# Fitting a minibinder to the sheet and helix of a UPF0250 protein

The surface covered by this binder was mostly β-sheet, with leucine, methionine and phenylalanine side chains exposed across it. A helix bordered one side, and an asparagine-bearing loop the other. That surface belonged to the UPF0250 protein CL799_03335 from Gammaproteobacteria.

Target sequence: MNKESLLEYPTEFPIKALGRKHPDFREHVLKVIAIHAQFDNENDVREQISSNGNFISVTVTFMAENQEQVDSIYQSLHEHELVLMVF

Starting minibinder, 93 residues: GKLITELRDVDSEEDLKKLKGSLAAVTLKDGTFLVRPFKDVTDDELTLDPDAGDPSATIPLKDIREAVFAVEYRDEDGRDVIIYALFRWRPPQ

The two are predicted to dock like this:
Amino acid sequence: MNKESLLEYPTEFPIKALGRKHPDFREHVLKVIAIHAQFDNENDVREQISSNGNFISVTVTFMAENQEQVDSIYQSLHEHELVLMVF
Amino acid sequence: GKLITELRDVDSEEDLKKLKGSLAAVTLKDGTFLVRPFKDVTDDELTLDPDAGDPSATIPLKDIREAVFAVEYRDEDGRDVIIYALFRWRPPQ
Repeated sequence: MNKESLLEYPTEFPIKALGRKHPDFREHVLKVIAIHAQFDNENDVREQISSNGNFISVTVTFMAENQEQVDSIYQSLHEHELVLMVF
Repeated sequence: GKLITELRDVDSEEDLKKLKGSLAAVTLKDGTFLVRPFKDVTDDELTLDPDAGDPSATIPLKDIREAVFAVEYRDEDGRDVIIYALFRWRPPQ
């Protein structure tokens, strides 16, 4: 991802996955990110429901060690069928 | 096909107009979060098409904290590609 190429690592990095509202969306997003990064499920995760209730976003903030890690997370999230956007 | 993604900054009305029809995830300064197809932009407003029973919306650009547009297309090799365009409103200097 081009926005990450000039970051100085290690760095705190928020990543957001957007999908249609689904009861398991949070769990699926967290499982994917946990393959590549460590974070606190209670303190490092934020959810937001769209104003009409049809979409959910999950933001995970983790300590990113390098660009390859971040790129791997983006790719893995995009491959998930429930994920519409990753930013 | 493989998914190829890229995130690009967009900071002009002219470039935003090229993104019409794309799905937009819009976060307002007051925390409001909207997801709609992008319809059009003017000097001072962003308009969004209705989606699944949700009405159209007109949003002053100055109220936007950020908007992300997902542009999907198929490349010449048959791969699915998503390009994300990021817009953040800034006051005039």

All structures and binding outcomes here were computed rather than measured.

At the start, binder Phe33 and Val35 lay against target Leu18, and binder Leu23, Ala25, Val68 and Ala70 surrounded target Met85. Binder Leu3, Thr5, Ile82 and Tyr84 met His78 on the target's helix. Each mutant was built on and compared with the template, meaning the best design up to that point. Substitutions always refer to the binder.

## Ala70Lys

Modelling Ala70Lys suggested better binding to the target. The alanine, on a binder strand, had simply rested against target Met85. Lysine kept that contact and added a hydrogen bond to the backbone of target Leu84. Its long hydrocarbon stem and polar tip probably suited a spot where a greasy side chain lay beside an available backbone group. This mutant became the template.

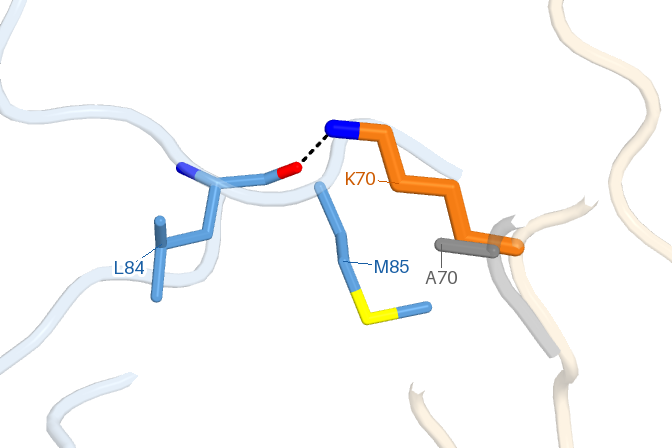
Ala70Lys beside target Leu84 and Met85, with the old side chain in gray, the new one in orange and target residues in blue. Each close-up shows one of several predicted models, with close polar atoms joined by dashes; the text counts only contacts that most of the models share.

## Glu66Val

The predicted outcome of Glu66Val for engagement of the target was no change. The glutamate had only grazed target Phe87, and valine made no lasting contact. This strand position seemed too peripheral for a hydrophobic side chain to help, and the template stayed.

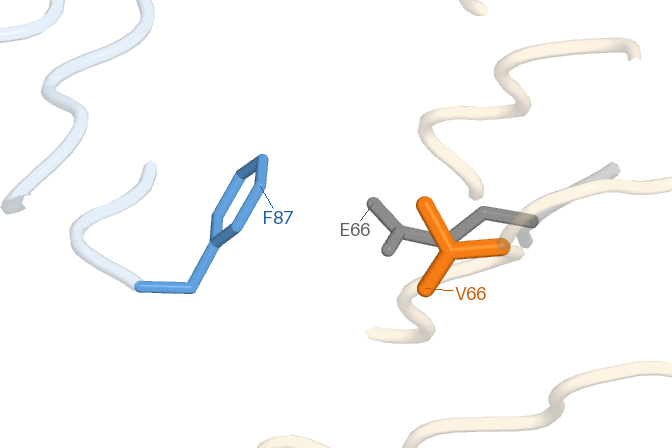
Glu66Val near target Phe87.

## Val68Met

With Val68Met in the binder, predicted affinity fell. Both side chains lay against target Met85 and Phe87, and binder Lys70 even gained packing on target Leu84, so the contacts did not explain the loss. Compact, β-branched valine may suit this strand better than flexible methionine. Valine was kept.

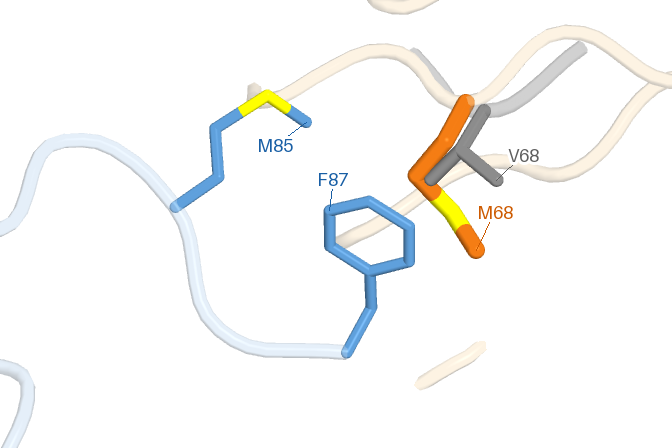
Val68Met with target Met85 and Phe87.

## Glu6Pro/Leu7Ile

The Glu6Pro/Leu7Ile mutant was predicted to outperform the template. In this binder loop, proline packed against target Glu4, where glutamate had only brushed target Met1 and Asn2. Leu7 had leaned on target Lys3, whereas isoleucine reached target Phe87 and hydrogen-bonded through its backbone to target Asn2.

Nearby, binder Gly1, Leu3 and Thr5 gained contacts with target His78, Tyr74 and Asp71, respectively, although binder Tyr84 lost its hydrogen bonds to target His78 and Val86. Proline may have stiffened the loop while isoleucine anchored it, but neither was tested alone. Both were carried forward.

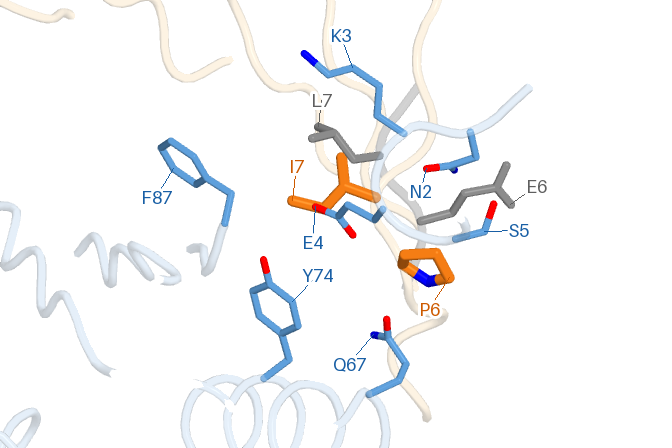
Glu6Pro/Leu7Ile with target residues including Asn2, Lys3, Glu4 and Phe87.

## Val68Met

On the updated template, the Val68Met mutant's predicted affinity decreased. Methionine again touched the same target residues as valine, Met85 and Phe87. Farther away, binder Gly1 and Leu3 lost contacts with the target's helix while binder Ile4 gained others. A loss on both backgrounds suggested that the extra length brought no advantage here, and valine remained.

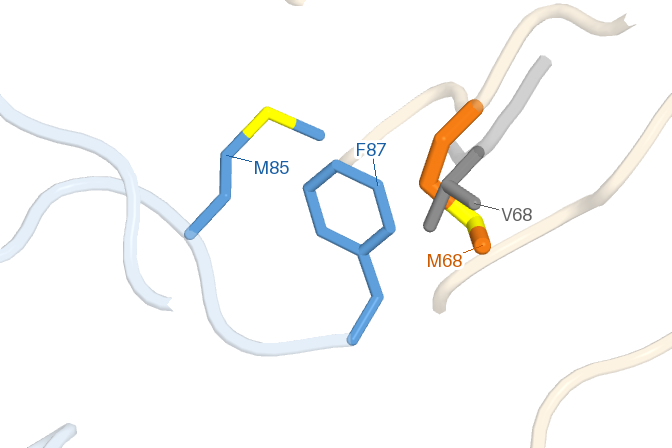
Val68Met against target Met85 and Phe87.

## Ala52Asp

Ala52Asp was introduced into a binder loop, and the computed result for binding was no change. Alanine had scarcely reached target Arg20, while aspartate formed a salt bridge with it. Binder Leu23 meanwhile lost its packing on target Met85. An exposed ion pair often gains little over contact with water, which may be why nothing improved. The substitution was not kept.

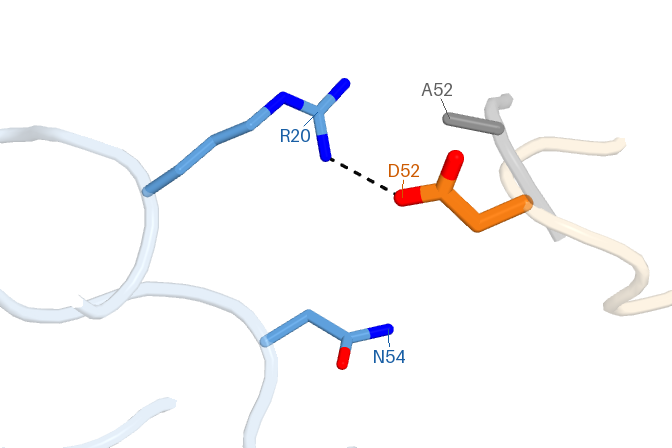
Ala52Asp near target Arg20 and Asn54.

## Asp54Thr/Lys70Phe

Modelling Asp54Thr/Lys70Phe suggested far poorer binding, and the mutant could not be placed reliably on the target. In the template, binder Asp54 had hydrogen-bonded to target Asn52 and Asn54, and binder Lys70 to the backbone of target Leu84. Threonine lacks aspartate's charge, and a phenylalanine ring cannot replace lysine's hydrogen bond. Either change could have been responsible, and both were dropped.

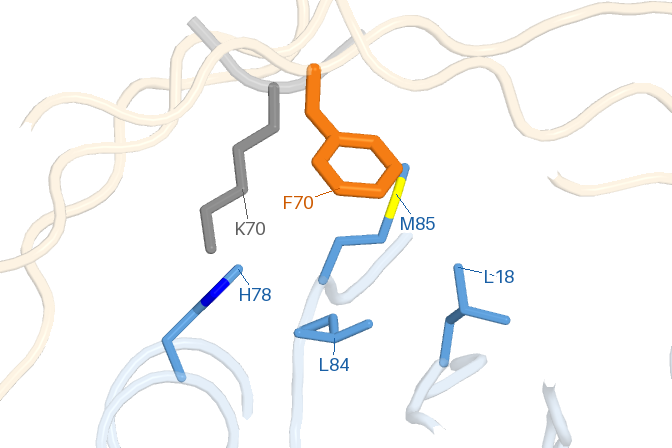
Lys70Phe with target Leu18, His78, Leu84 and Met85.

## Thr5Arg/Arg8His/Ala25Glu

For Thr5Arg/Arg8His/Ala25Glu, the predicted outcome for target engagement was an improvement. Ala25, on a binder strand, had touched target Met85 and Phe87. Glutamate stretched to a salt bridge with target Lys16 while packing against target Leu18 and Phe87. Arg5 kept threonine's packing on target Tyr74 and hydrogen-bonded to that residue instead of target Asp71. His8 made no stable contact, and its predecessor had made little.

Binder Arg36 also gained a hydrogen bond to target Asn52, and binder Leu86 met target Phe87, although binder Val68 left target Met85. The new salt bridge beside hydrophobic packing was a plausible source of the gain, but it was not isolated. All three substitutions entered the template.

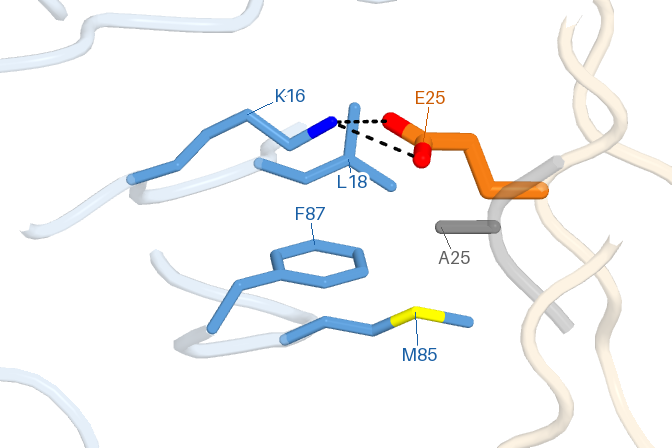
Ala25Glu among target Lys16, Leu18, Met85 and Phe87.

## Ala24Gln/Asp54Glu/Tyr84His

When Ala24Gln/Asp54Glu/Tyr84His went into the binder, predicted affinity fell steeply. Gln24 lost alanine's faint contact with target Met85. Asp54 had touched both target Asn52 and Asn54, but the longer glutamate engaged only Asn52. His84 retained tyrosine's packing on target His78 and added a hydrogen bond.

Binder Gly1 and Leu3, however, let go of target His78, and binder Ile7 left target Phe87. The loss could not be assigned to any one substitution, and the template stayed.

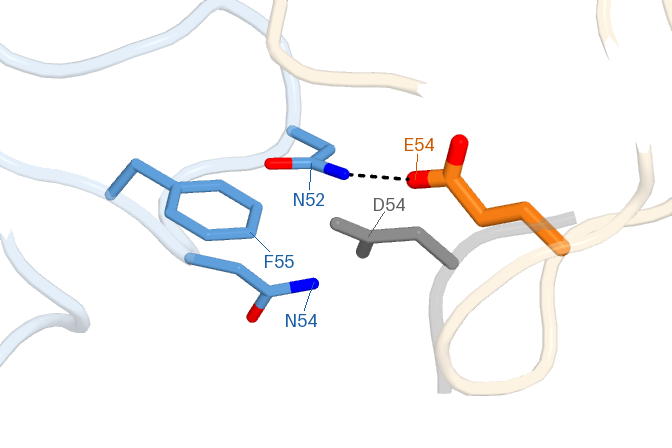
Asp54Glu with target Asn52, Asn54 and Phe55.

## Leu3Ile/Ala52Asp

The Leu3Ile/Ala52Asp mutant was predicted to perform like the template. Leucine, on the binder's first strand, had spanned target Tyr74 and His78, while isoleucine touched only His78. Asp52 merely skimmed target Asn54 and formed no salt bridge. Hydrogen bonds were both gained and lost elsewhere, perhaps balancing out. Neither substitution was adopted.

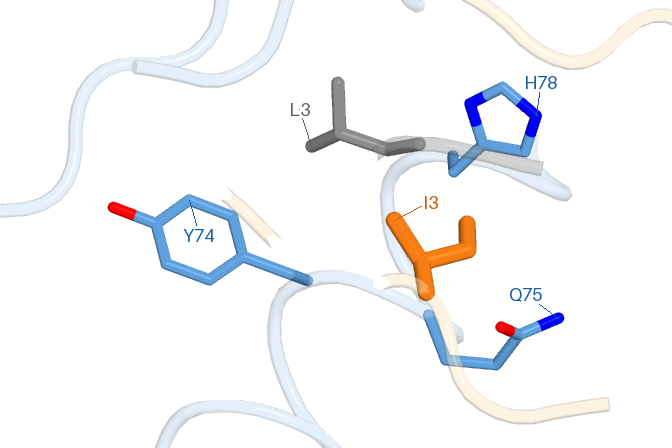
Leu3Ile with target Tyr74, Gln75 and His78, the old binder laid onto the new pose.

## Lys2Ser/Phe33Gln/Arg36Thr

The Lys2Ser/Phe33Gln/Arg36Thr mutant's predicted affinity decreased sharply. Phe33, on a binder strand, had nestled among target Leu18, Gln48, Ile49, Ser50 and Phe55. Glutamine kept a backbone-to-backbone hydrogen bond with target Ser51 but none of that packing. Thr36 lost arginine's bond to target Asn52, and position 2 was marginal before and after.

The binder also shifted on the target. Losing the aromatic ring seemed the likeliest cause, though the substitutions were not separated. All were discarded.

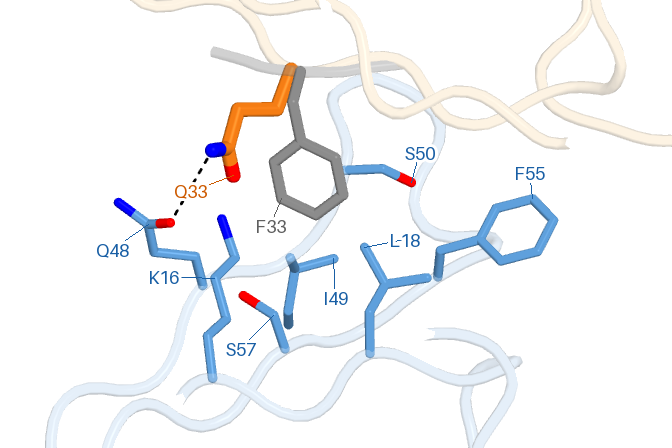
Phe33Gln with target residues including Leu18, Gln48, Ser50 and Phe55.

## Gly31Tyr/Phe33Ser

Gly31Tyr/Phe33Ser was introduced, and the computed result for binding was a large decline, with no trustworthy placement of the binder. Gly31 had hydrogen-bonded through its backbone to target Gln48, and a bulky tyrosine may have disturbed that close approach. Serine was also much too small to fill the space of the Phe33 ring. These explanations rested on the template's structure alone, and the template was kept.

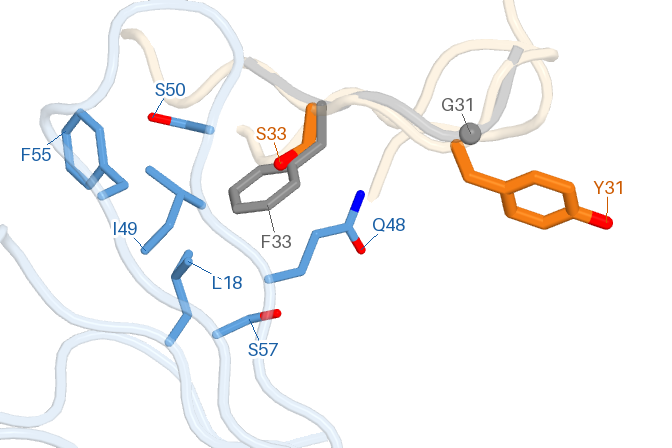
Gly31Tyr/Phe33Ser laid onto the template's pose, with target residues including Leu18, Gln48 and Phe55.

## Leu3Ile/Glu66Gln

Modelling Leu3Ile/Glu66Gln suggested unchanged binding. This time isoleucine held neither of leucine's partners, target Tyr74 and His78. Gln66 grazed target Phe87, where glutamate had made no lasting contact. Binder Ile7 and Leu86 left target Phe87, while binder Glu25 and Val68 gained packing on target Met85. Leu3's contacts with the helix thus appeared dispensable, but the template stayed.

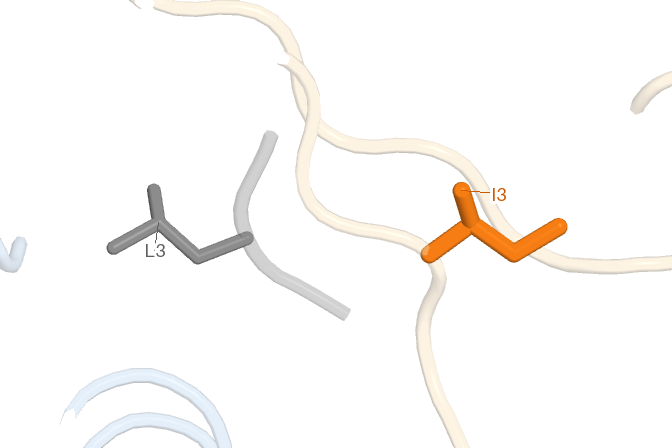
Leu3Ile, the old binder laid onto the new pose, with no target residue near enough to draw.

## Glu45Ser/Ala52Asp

The predicted outcome of Glu45Ser/Ala52Asp for target engagement was no change. Strand position 45 made no stable contact as glutamate or serine. Aspartate at 52, like alanine, only brushed target Arg20 and Asn54. With the interface essentially the same, neither substitution was kept.

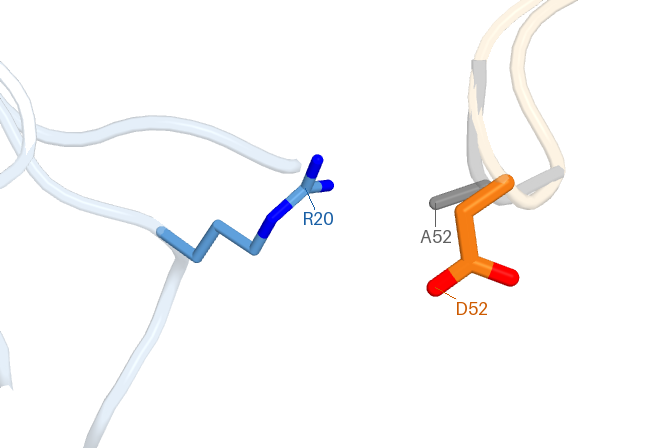
Ala52Asp near target Arg20.

## Ala52Asp/Leu86Ile

With Ala52Asp/Leu86Ile in the binder, predicted affinity held. Leucine had packed on target Phe87 from a binder strand, whereas isoleucine only skimmed target Met85, Val86 and Phe87. Asp52 hardly reached target Arg20. Binder Arg5 gained a salt bridge with target Asp71, and contacts with the target's asparagine loop were rearranged. Close packing at position 86 seemed inessential, and the template was unchanged.

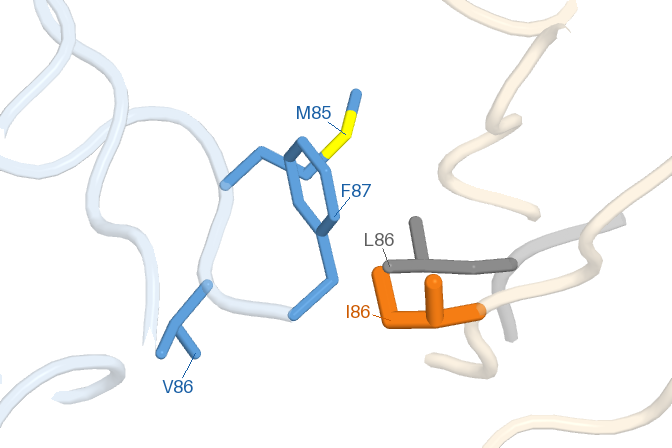
Leu86Ile with target Met85, Val86 and Phe87.

## Ala52Asp

Tested alone on this template, Ala52Asp was predicted to perform on a par with it. Aspartate stayed at the fringe of target Arg20 and Asn54, as alanine had. The binder shifted, and its Gly1 and Leu3 lost contact with target His78 at no evident cost. The earlier salt bridge therefore looked unreliable, and alanine stayed.

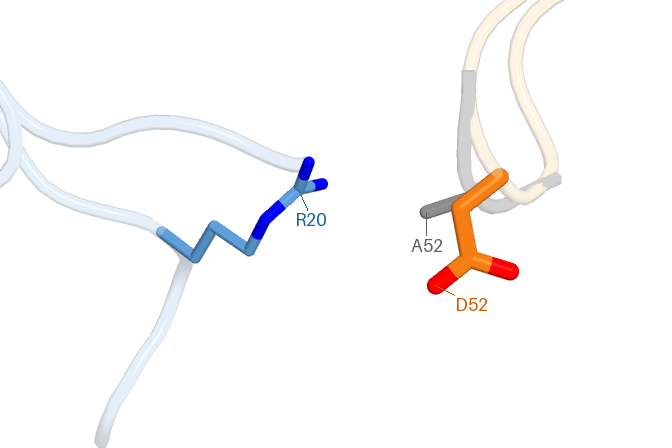
Ala52Asp alongside target Arg20.

## Asp9His/Asp11Trp/Asp51Gln

The Asp9His/Asp11Trp/Asp51Gln mutant's predicted affinity decreased. All three positions lay in binder loops. Asp9 had only brushed target Met1 and Lys3, Asp11 had no stable partner, and neither replacement found one. Asp51 had formed a salt bridge with target Arg20, which neutral glutamine exchanged for packing on target Phe55.

Losing that charge pair was a reasonable suspect, although other contacts moved and three acidic side chains were removed together. None of the substitutions was kept.

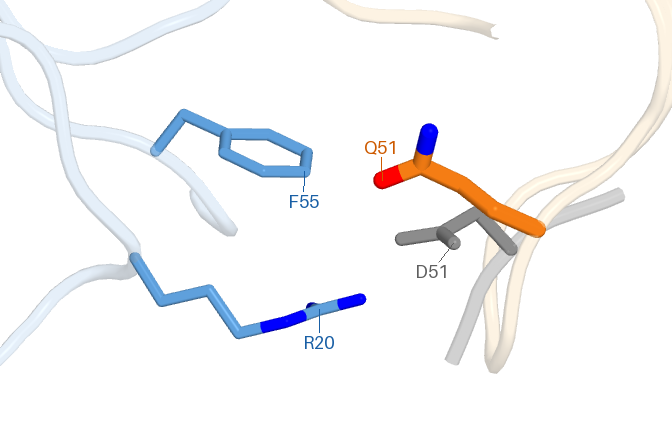
Asp51Gln with target Arg20 and Phe55.

## Arg5Phe/Arg36Asn

Arg5Phe/Arg36Asn was introduced, and the computed result for binding was no change. Phenylalanine gave up arginine's hydrogen bond to target Tyr74 but lay along target Tyr74, Gln75 and His78. Asn36 lost the bond to target Asn52. Broader packing on the helix may have compensated, or those hydrogen bonds may have mattered little. The template stayed.

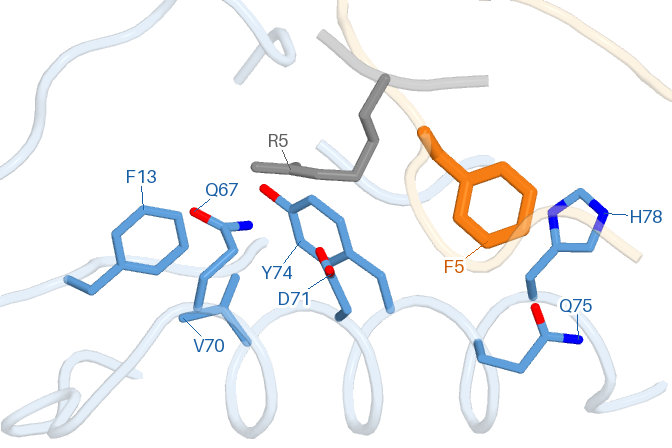
Arg5Phe with target residues including Asp71, Tyr74, Gln75 and His78.

## Arg5Lys/Arg36Glu

Modelling Arg5Lys/Arg36Glu suggested poorer binding. Lysine kept the positive charge but lost arginine's hold on target Tyr74, perhaps because it lacks a flat group to lay against the ring. Glu36 still hydrogen-bonded to target Asn52 despite the reversed charge. Binder Gly1 and Leu3 lost target His78, and binder Ile7 lost target Phe87. A looser N-terminal segment might explain the decline, but the charge reversal could not be excluded. Both substitutions were dropped.

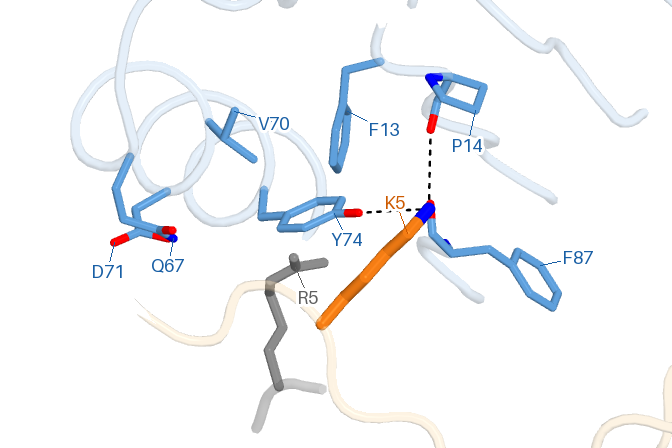
Arg5Lys with target residues including Asp71, Tyr74 and Phe87.

## The resulting design

The best design overall carried Thr5Arg/Glu6Pro/Leu7Ile/Arg8His/Ala25Glu/Ala70Lys. It was predicted to bind far better than the starting minibinder, with a confidently modelled interface.

Final sequence: GKLIRPIHDVDSEEDLKKLKGSLAEVTLKDGTFLVRPFKDVTDDELTLDPDAGDPSATIPLKDIREAVFKVEYRDEDGRDVIIYALFRWRPPQ

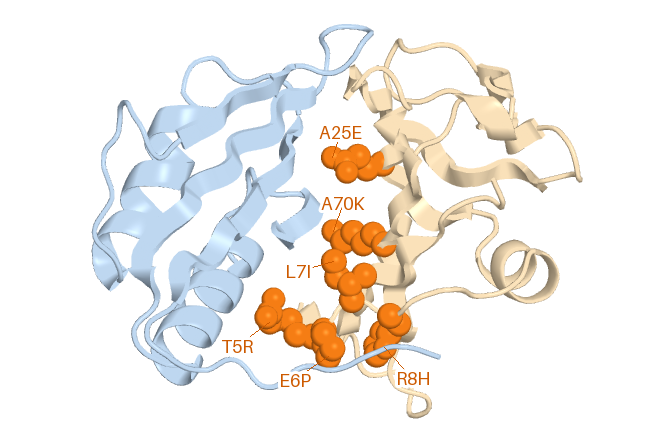
The final complex, with the target in pale blue, the binder in pale orange and side chains that differ from the start as orange spheres.

## What this target wants from a binder

The predictions favored hydrophobic cover for the target's sheet. Binder Phe33 and Val35 covered target Leu18 and Phe55, with backbone bonds from binder Gly31 and Phe33 to target Gln48 and Ser51. Binder Leu23 met target Met85, while binder Ile7, Val68 and Leu86 met target Phe87. Methionine at 68 was disfavored, and both mutants with a polar residue at 33 fared far worse, though each carried other changes.

Beside this patch, the predictions favored side chains that could both pack and make a polar bond. Binder Lys70, reaching the backbone of target Leu84, was the only gain shown in isolation. Binder Glu25, paired with target Lys16, and binder Pro6 and Ile7 arrived in favorable combinations. Against target Tyr74, designs with arginine or phenylalanine at binder position 5 did equally well, while the mutant carrying lysine did worse.

At the rim, the predictions leaned toward keeping binder Asp51 opposite target Arg20 and binder Asp54 against target Asn52 and Asn54, though these were only ever replaced alongside other residues. The substitutions tried at binder positions 3, 45, 52, 66 and 86 brought no predicted benefit. The models favored preserving the hydrophobic center and its neighboring polar bonds over adding loose contacts at the edge.